# Designing a minibinder for a Ramlibacter STAS/SEC14 domain-containing protein

The target, a STAS/SEC14 domain-containing protein from Ramlibacter: MRFDVSIAHEAPCTRVVVIGEPTLGRLLSLVQVLEVDCGSWPRDTLLLDLRGLRVPLSPEALSRLAAAAARLLRCVRRIALLAGEADQPGVAQVRFFGEADAALKWLAGSP

The starting minibinder: MSREELRFRFDDGSDRNLIHFSDEQRPRAERIIRTLERYLREYQRELARMRRNGASEEAIEEQERLIREHSQFYAQYLAQLAAQ

Here is the predicted structure of the unmutated complex.
Amino acid sequence: MRFDVSIAHEAPCTRVVVIGEPTLGRLLSLVQVLEVDCGSWPRDTLLLDLRGLRVPLSPEALSRLAAAAARLLRCVRRIALLAGEADQPGVAQVRFFGEADAALKWLAGSP
Amino acid sequence: MSREELRFRFDDGSDRNLIHFSDEQRPRAERIIRTLERYLREYQRELARMRRNGASEEAIEEQERLIREHSQFYAQYLAQLAAQ
Repeated sequence: MRFDVSIAHEAPCTRVVVIGEPTLGRLLSLVQVLEVDCGSWPRDTLLLDLRGLRVPLSPEALSRLAAAAARLLRCVRRIALLAGEADQPGVAQVRFFGEADAALKWLAGSP
Repeated sequence: MSREELRFRFDDGSDRNLIHFSDEQRPRAERIIRTLERYLREYQRELARMRRNGASEEAIEEQERLIREHSQFYAQYLAQLAAQ
């Protein structure tokens, strides 16, 4: 099973793109890696783009990932989880989005 | 202006190490390894607690899978650091 991760610090936010077939456990491990440096990132918001997953995460898996992101990435003011069928409430600084424009608009908003 | 800071590819059947650190990124790689080690210990403590508290067989198997997957992720970082 295989997946790729890229991180880019763009004008509105840090963008993390995941493509492939990660398991939830490997995504949780990725969040731990992001925790190491998130306090030093040049942006204080994060777009976690999951649209490239071959198999979308279940609502339960998305909830677990959001909870981990909220707990570990406390240095990040707003976290947008971008997934195609994310129609569920967020937790703490984490919200779900189905469309990139809405996510980016929310990340760019005032604190 | 975009700046890439971390890239890796995880492959469950390949003989290639897809995680790469430059020499200047070595202190960062070491911090990542220590963090992954800490969370591995936390996952193992959680499994022990689940067994003591009589968690379901399904929950225990899920936690064991999480530990195995995390260990693979950690081992790739450790192998990359050791190769330098």

The site combines the target's first strand with a neighboring helix, which presents hydrophobic Leu30, Val33 and Val36 among polar Arg26, Ser29, Gln32, Glu35 and Asp37. The binder pairs its own strand with the target's and lays two helices alongside. All structures and binding effects here are model predictions, so experiments might show something different.

Every substitution is in the binder, and each mutant is built on the running best, initially the starting design.

## The strand and the helical face

Is the mutant with Phe10 to Tyr, Tyr43 to Ile and His70 to Phe predicted to retain less affinity than the running best? Yes, far less. Strand position 10 loses its backbone hydrogen bond and packing with target Phe3. In the helices, Ile43 gives up a hydrogen bond to target Gln32, and Phe70 rests against target Ser29 and Gln32 without histidine's hydrogen bonds. Any of these losses could contribute.

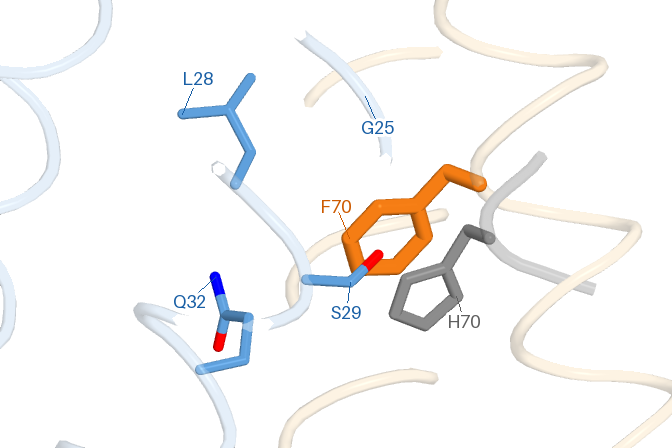
His70 to Phe near target Ser29 and Gln32, with the old side chain gray, the new one orange and target residues blue. Each close-up shows one of several predicted models, with close polar atoms joined by dashes; the description keeps to bonds found in a majority of the models.

Should Leu66 to Ser be considered a gain-of-binding mutant? No, predicted binding drops sharply, and the binder cannot be placed reliably. Leu66, in the second helix, only grazes target Gly25 and Leu28, so its contacts explain little. Its hydrophobic bulk may support the binder's own fold.

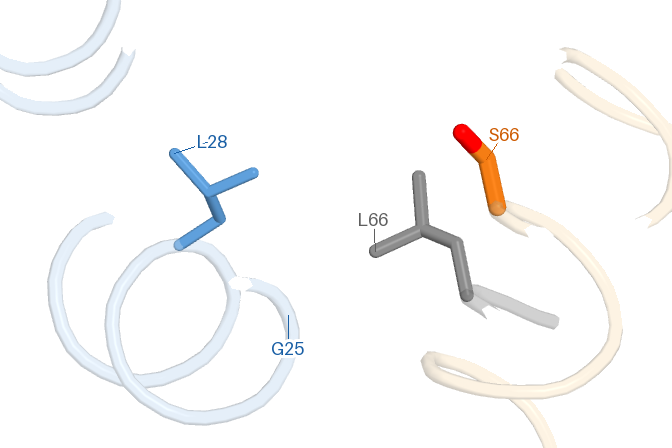
Leu66 to Ser beside target Gly25 and Leu28.

With Tyr39 to Glu, does the binder become less sticky toward the target? Yes, it is modelled as less sticky. This first-helix position still lies against target Gln32 and Leu72, but trades a hydrogen bond to target Glu35 for a salt bridge to target Arg71. Salt bridges to target Asp37 and Arg64 disappear elsewhere, so the new charge pair apparently does not repay the disruption.

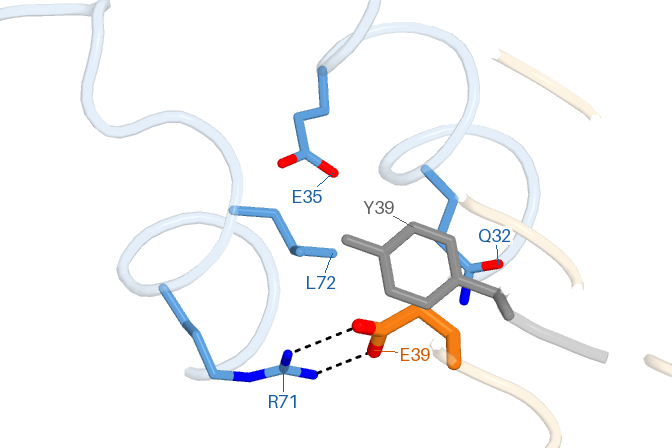
Tyr39 to Glu among target Gln32, Glu35, Arg71 and Leu72.

How does predicted affinity change with Asp11 to Ile, Asp12 to His and Phe73 to Ile? It holds about steady. Ile11 loses a faint touch on the target's N-terminus, while loop residue His12 gains packing against target Phe3. In the second helix, position 73 moves from target Ser29 and Val33 to Arg26. Gains and losses may cancel.

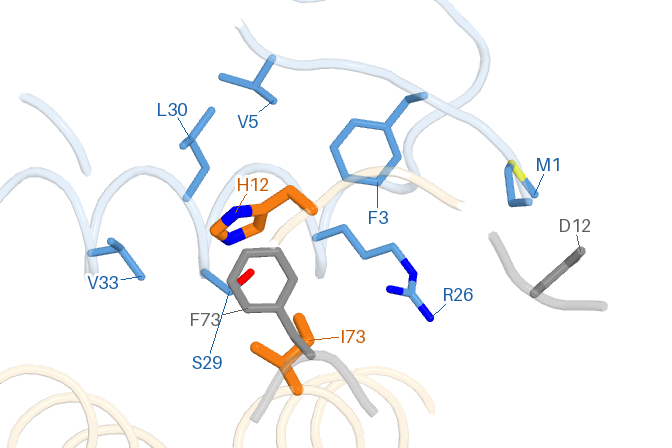
Phe73 to Ile and Asp12 to His, with target Phe3, Arg26, Ser29 and Val33.

## The charged rim

Is the mutant with Asp12 to Glu, Arg38 to Gln and Glu69 to Arg expected to retain less affinity? Yes, much less, and no dependable binding geometry emerges. Asp12 and Arg38 have little hold on the target, whereas second-helix Glu69 hydrogen-bonds to target Thr23. A positive charge there might be repelled by nearby target Arg26, though that substitution is not tested alone.

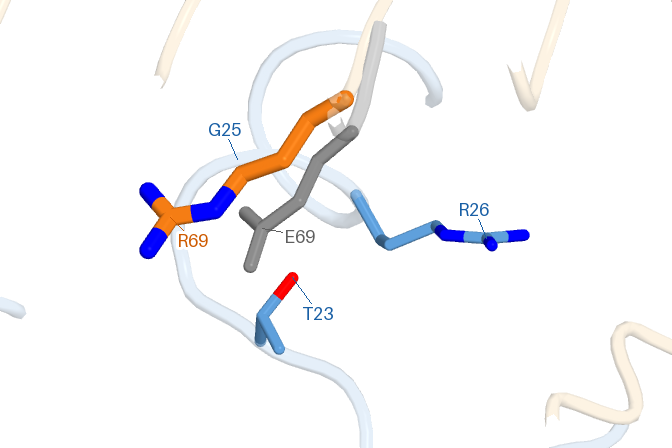
Glu69 to Arg near target Thr23, Gly25 and Arg26.

Does combining Arg28 to Met, Arg31 to Asn and Phe73 to Asp give a gain of binding? No, it gives a large predicted loss and an uncertain placement. Both first-helix arginines form salt bridges with target Asp37, which neutral replacements cannot do. Asp73 also puts a charge where a ring covered target Val33. Either change could be costly.

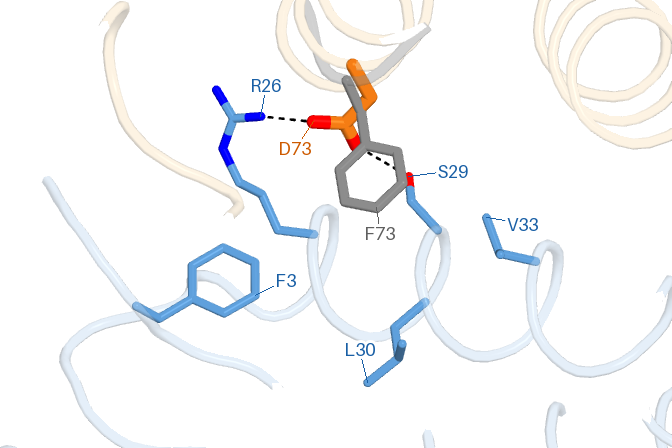
Phe73 to Asp near target Ser29, Leu30 and Val33.

Do Asp11 to Gly, Asp12 to Val and Glu69 to Thr make the binder less sticky? Yes, far less in the prediction, which finds no convincing complex. Glycine may loosen the strand's end, and threonine may be too short to replace Glu69's hydrogen bond to target Thr23.

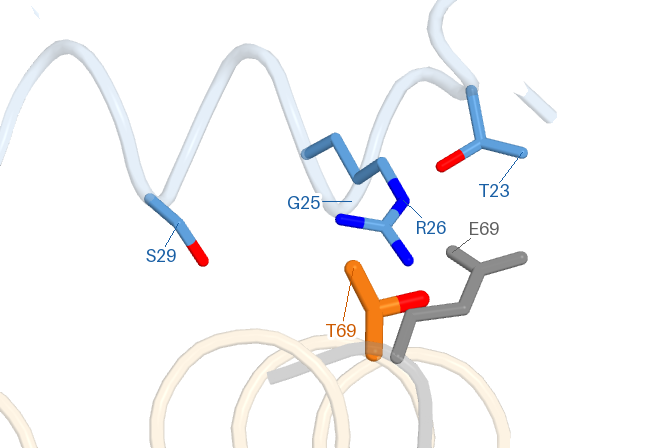
Glu69 to Thr near target Thr23 and Arg26.

What happens to predicted affinity with Arg31 to Lys, Glu62 to Asp and Phe73 to Tyr? It falls. Lys31 meets target Val36 instead of pairing with Asp37, and the shorter Asp62 in the second helix loses the salt bridge to target Arg64. Tyr73 still covers target Ser29 and Val33. Keeping a charge, it seems, does not guarantee keeping its partner.

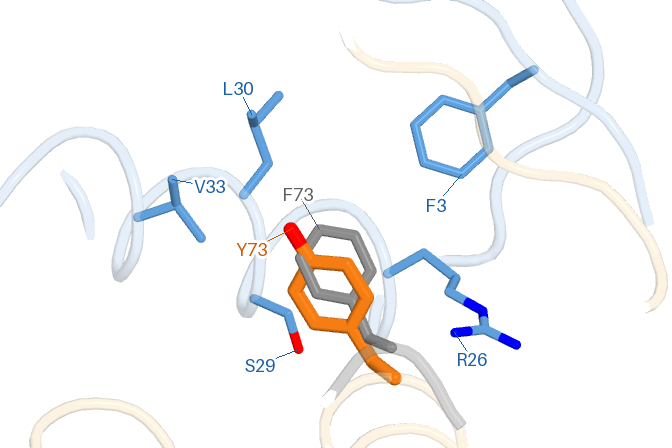
Phe73 to Tyr beside target Ser29 and Val33.

## The middle of the strand

Is the Phe10 to Val mutant predicted to retain less affinity? No, it retains about the same. Val10 loses the backbone bond and packing with target Phe3 and merely brushes target Ile7, while binder Leu36 gains contact with target Gln32. The aromatic ring appears dispensable in this design.

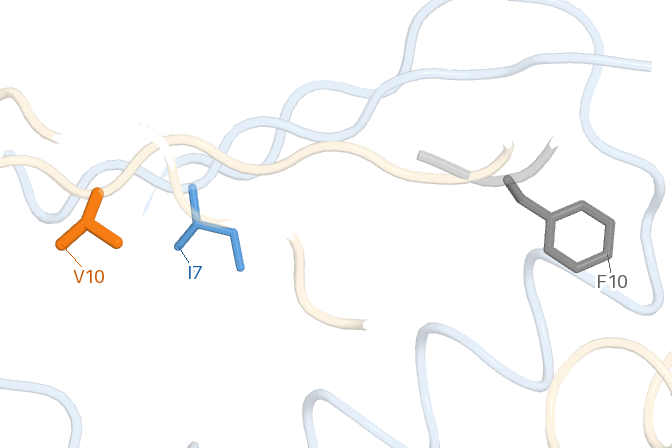
Phe10 to Val near target Ile7, with the old binder laid onto the new pose.

Should Phe8 to His count as a gain-of-binding mutant? Yes, it gains predicted binding and becomes the running best. Phe8 nestles against target Phe3, Val5 and Leu30 and makes a backbone bond to Val5, yet His8 has no lasting contact. The binder repositions, bringing its Ile19 to target Phe3 and its Phe21 to target Val33. The benefit may come from that rearrangement, since local contacts do not explain it.

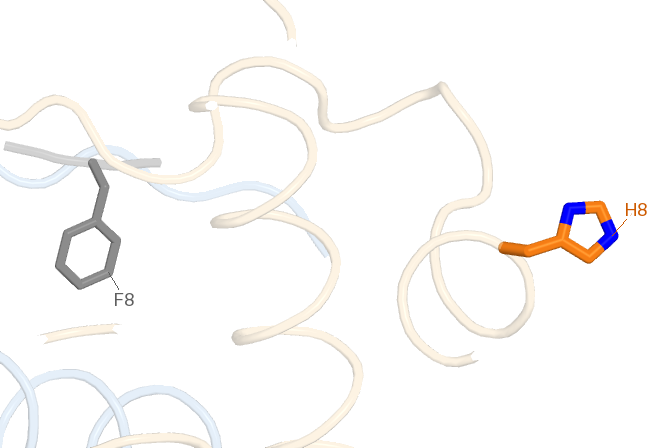
Phe8 to His, with the old binder laid onto the new pose and no target residue close enough to draw.

## The helices over target Gln32 and Val33

With His70 to Leu, does the binder become less sticky? Yes, it is predicted to. Leucine cannot make histidine's hydrogen bonds to target Ser29 and Gln32 and only skims them. The binder shifts, and its Phe73 leaves target Phe3 and Leu30. Despite new salt bridges elsewhere, this polar patch seems to prefer a polar partner.

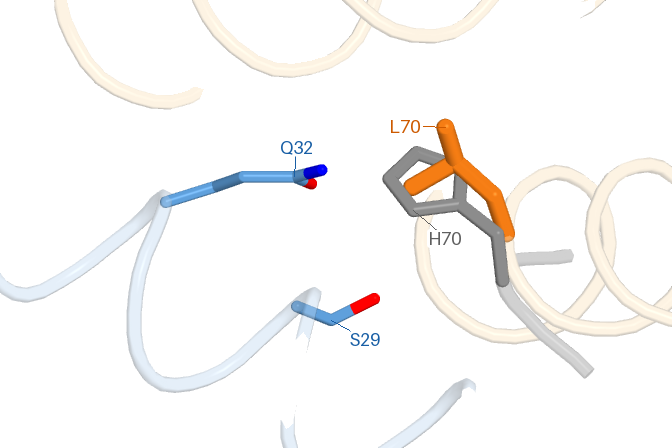
His70 to Leu beside target Ser29 and Gln32.

How does predicted affinity respond to Arg28 to Thr, Leu36 to Ile and Phe73 to Tyr? It falls steeply, leaving the binder's position unresolved. Thr28 cannot form the salt bridge to target Asp37, and Ile36 reshapes a side chain that meets target Val33. Tyr73 adds a hydroxyl to a ring now surrounded by target Phe3, Arg26, Ser29, Leu30 and Val33. Their effects cannot be separated.

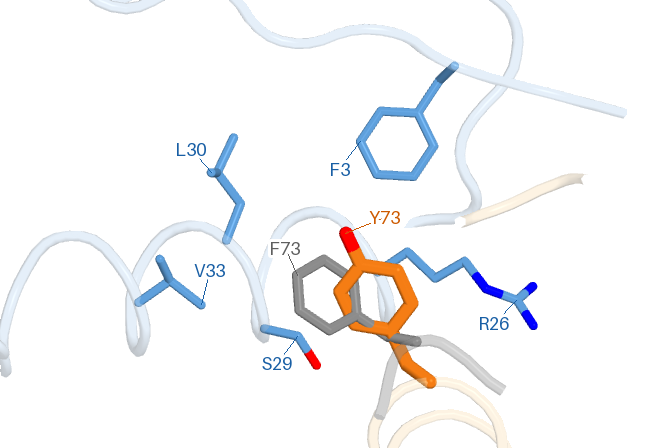
Phe73 to Tyr among target Phe3, Arg26, Ser29, Leu30 and Val33.

Is the mutant with Arg31 to Trp, Tyr39 to Trp and Tyr43 to Val expected to retain less affinity? Yes, far less. Trp31 exchanges the salt bridge to target Asp37 for contact with Val36. Trp39 keeps target Gln32 but loses Glu35 and Leu72, and both Val43 and binder His70 lack the earlier hydrogen bonds to Gln32. Larger rings appear to be poor replacements for this polar network.

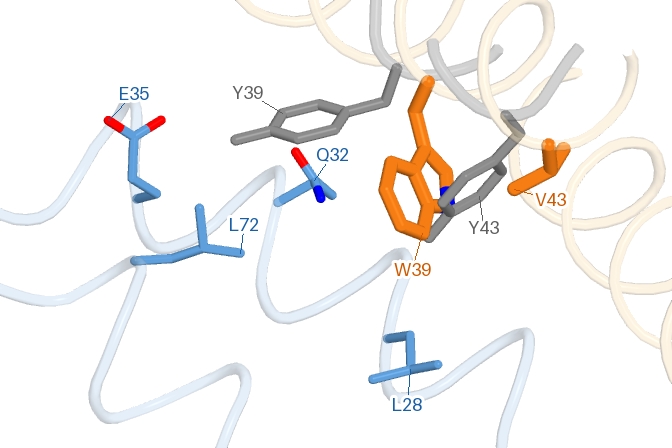
Tyr39 to Trp and Tyr43 to Val near target Leu28, Gln32, Glu35 and Leu72.

Do Leu18 to Gln, Ile32 to Val and Tyr39 to Met together gain binding? No, computed binding is much weaker. Gln18 loses the loop's light touch on the target strand, while Val32 keeps target Val33 and Val36. Met39, lacking a hydroxyl and ring, loses target Glu35 and Leu72. The binder also moves, breaking its His70 bond to target Gln32.

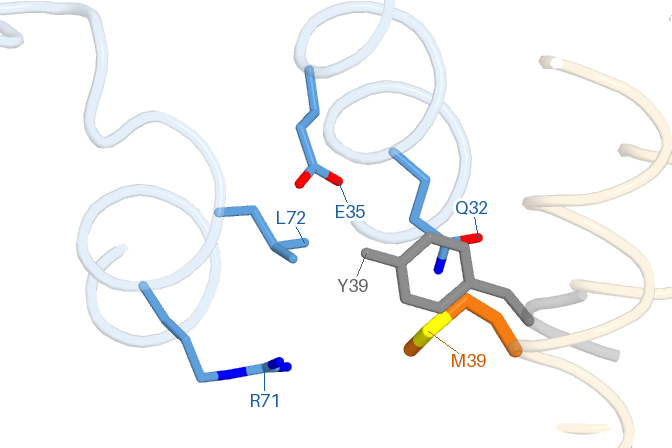
Tyr39 to Met near target Gln32, Glu35 and Leu72.

## The strand and the flanking helices

With Glu5 to Asp, Glu69 to Asp and Phe73 to Met, does the binder become less sticky? No, it is predicted to be stickier, and this mutant becomes the running best. Glu5 has no persistent partner, but Asp5 hydrogen-bonds to target His9 and the backbone of Ile7. As the binder resettles, its Arg3 and Leu6 add backbone bonds too. Asp69 keeps target Thr23 and now meets Arg26, while Met73 keeps target Arg26, Ser29 and Leu30 but releases Phe3 and Val33. Longer strand pairing is a plausible cause, though no substitution is isolated.

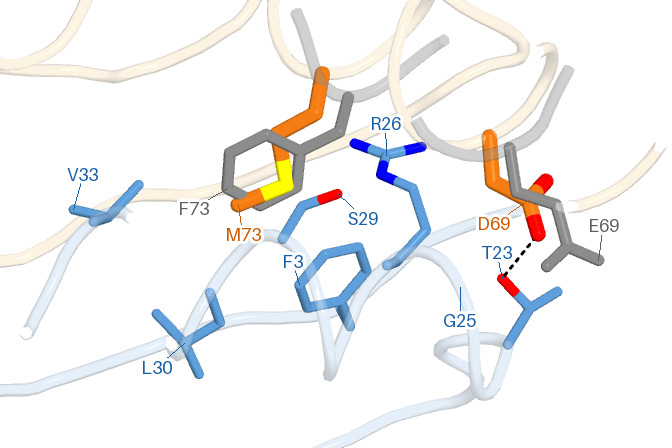
Phe73 to Met and Glu69 to Asp near target Thr23, Arg26, Ser29 and Leu30.

What change in predicted affinity results from Arg3 to Gly? It stays roughly level. This strand position bonds to target His9 through its backbone, and glycine does likewise, so the side chain seems unnecessary.

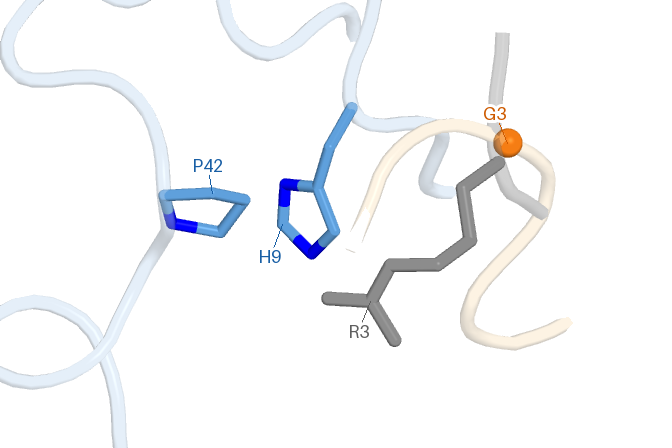
Arg3 to Gly near target His9 and Pro42.

Is the Glu46 to Arg mutant predicted to retain less affinity? No, it retains about the same. Neither side chain at this first-helix position engages the target consistently, which probably explains the tolerance. Binder Tyr39 slips off target Leu72 at no evident cost.

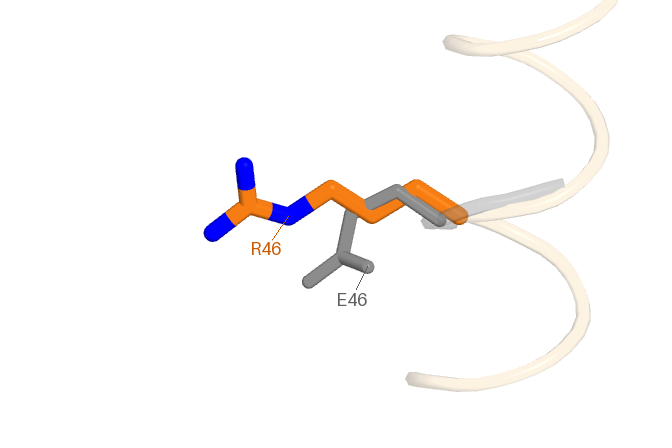
Glu46 to Arg, with no target residue close enough to draw.

Should His8 to Tyr, Leu66 to Ile and His70 to Asn be considered a gain-of-binding combination? No, it loses predicted binding. Tyr8 keeps the backbone bond that His8 now makes to target Val5 and adds packing against Val5, Leu30 and Val33. Ile66 sits closer to target Gly25 and Leu28. However, Asn70 bonds to target Ser29 without Gln32, and binder Arg3 loses target His9. The added packing may not offset the lost hydrogen bonds.

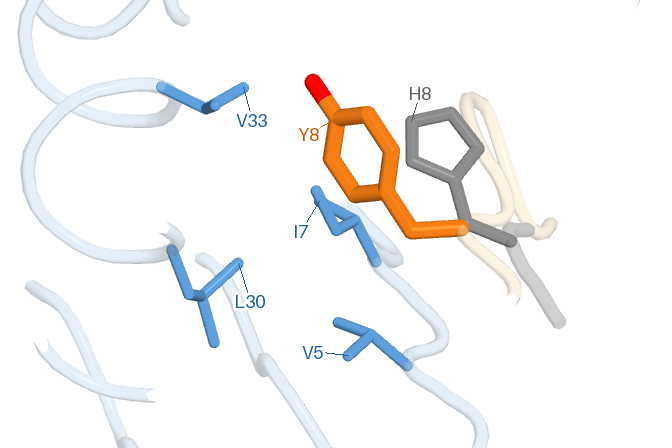
His8 to Tyr beside target Val5, Ile7, Leu30 and Val33.

## The whole interface

The best design carries Phe8 to His, Glu5 to Asp, Glu69 to Asp and Phe73 to Met. It is predicted to bind far better than the start, with a confidently modelled interface.

Its sequence: MSREDLRHRFDDGSDRNLIHFSDEQRPRAERIIRTLERYLREYQRELARMRRNGASEEAIEEQERLIRDHSQMYAQYLAQLAAQ

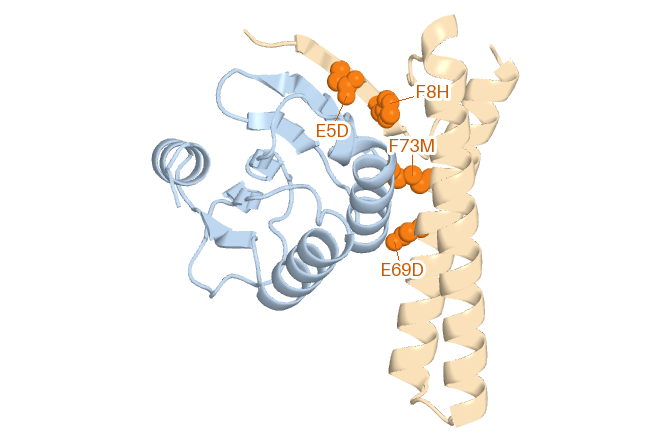
The final complex, with the target pale blue, the binder pale orange and side chains that differ from the start as orange spheres.

The predictions favor a binder strand paired with the target from Met1 to His9, with Asp5 facing target His9 and histidine rather than phenylalanine at position 8. Side chains at binder positions 3, 10 and 46 appear more forgiving.

On the helices, they favor His70 bonding to target Ser29 and Gln32, Tyr39 reaching target Glu35, and Leu66 over serine. Less certainly, because these positions change only in combinations, they favor Tyr43 at target Gln32, Arg28 at target Asp37, Glu62 at target Arg64, an acidic residue at 69 and a nonpolar one at 73. Binder Ile32 and Leu36 supply hydrophobic cover for target Val33. The predictions argue against glutamate at 39, and against trading the hydrogen bonds around target Gln32 for hydrophobic bulk.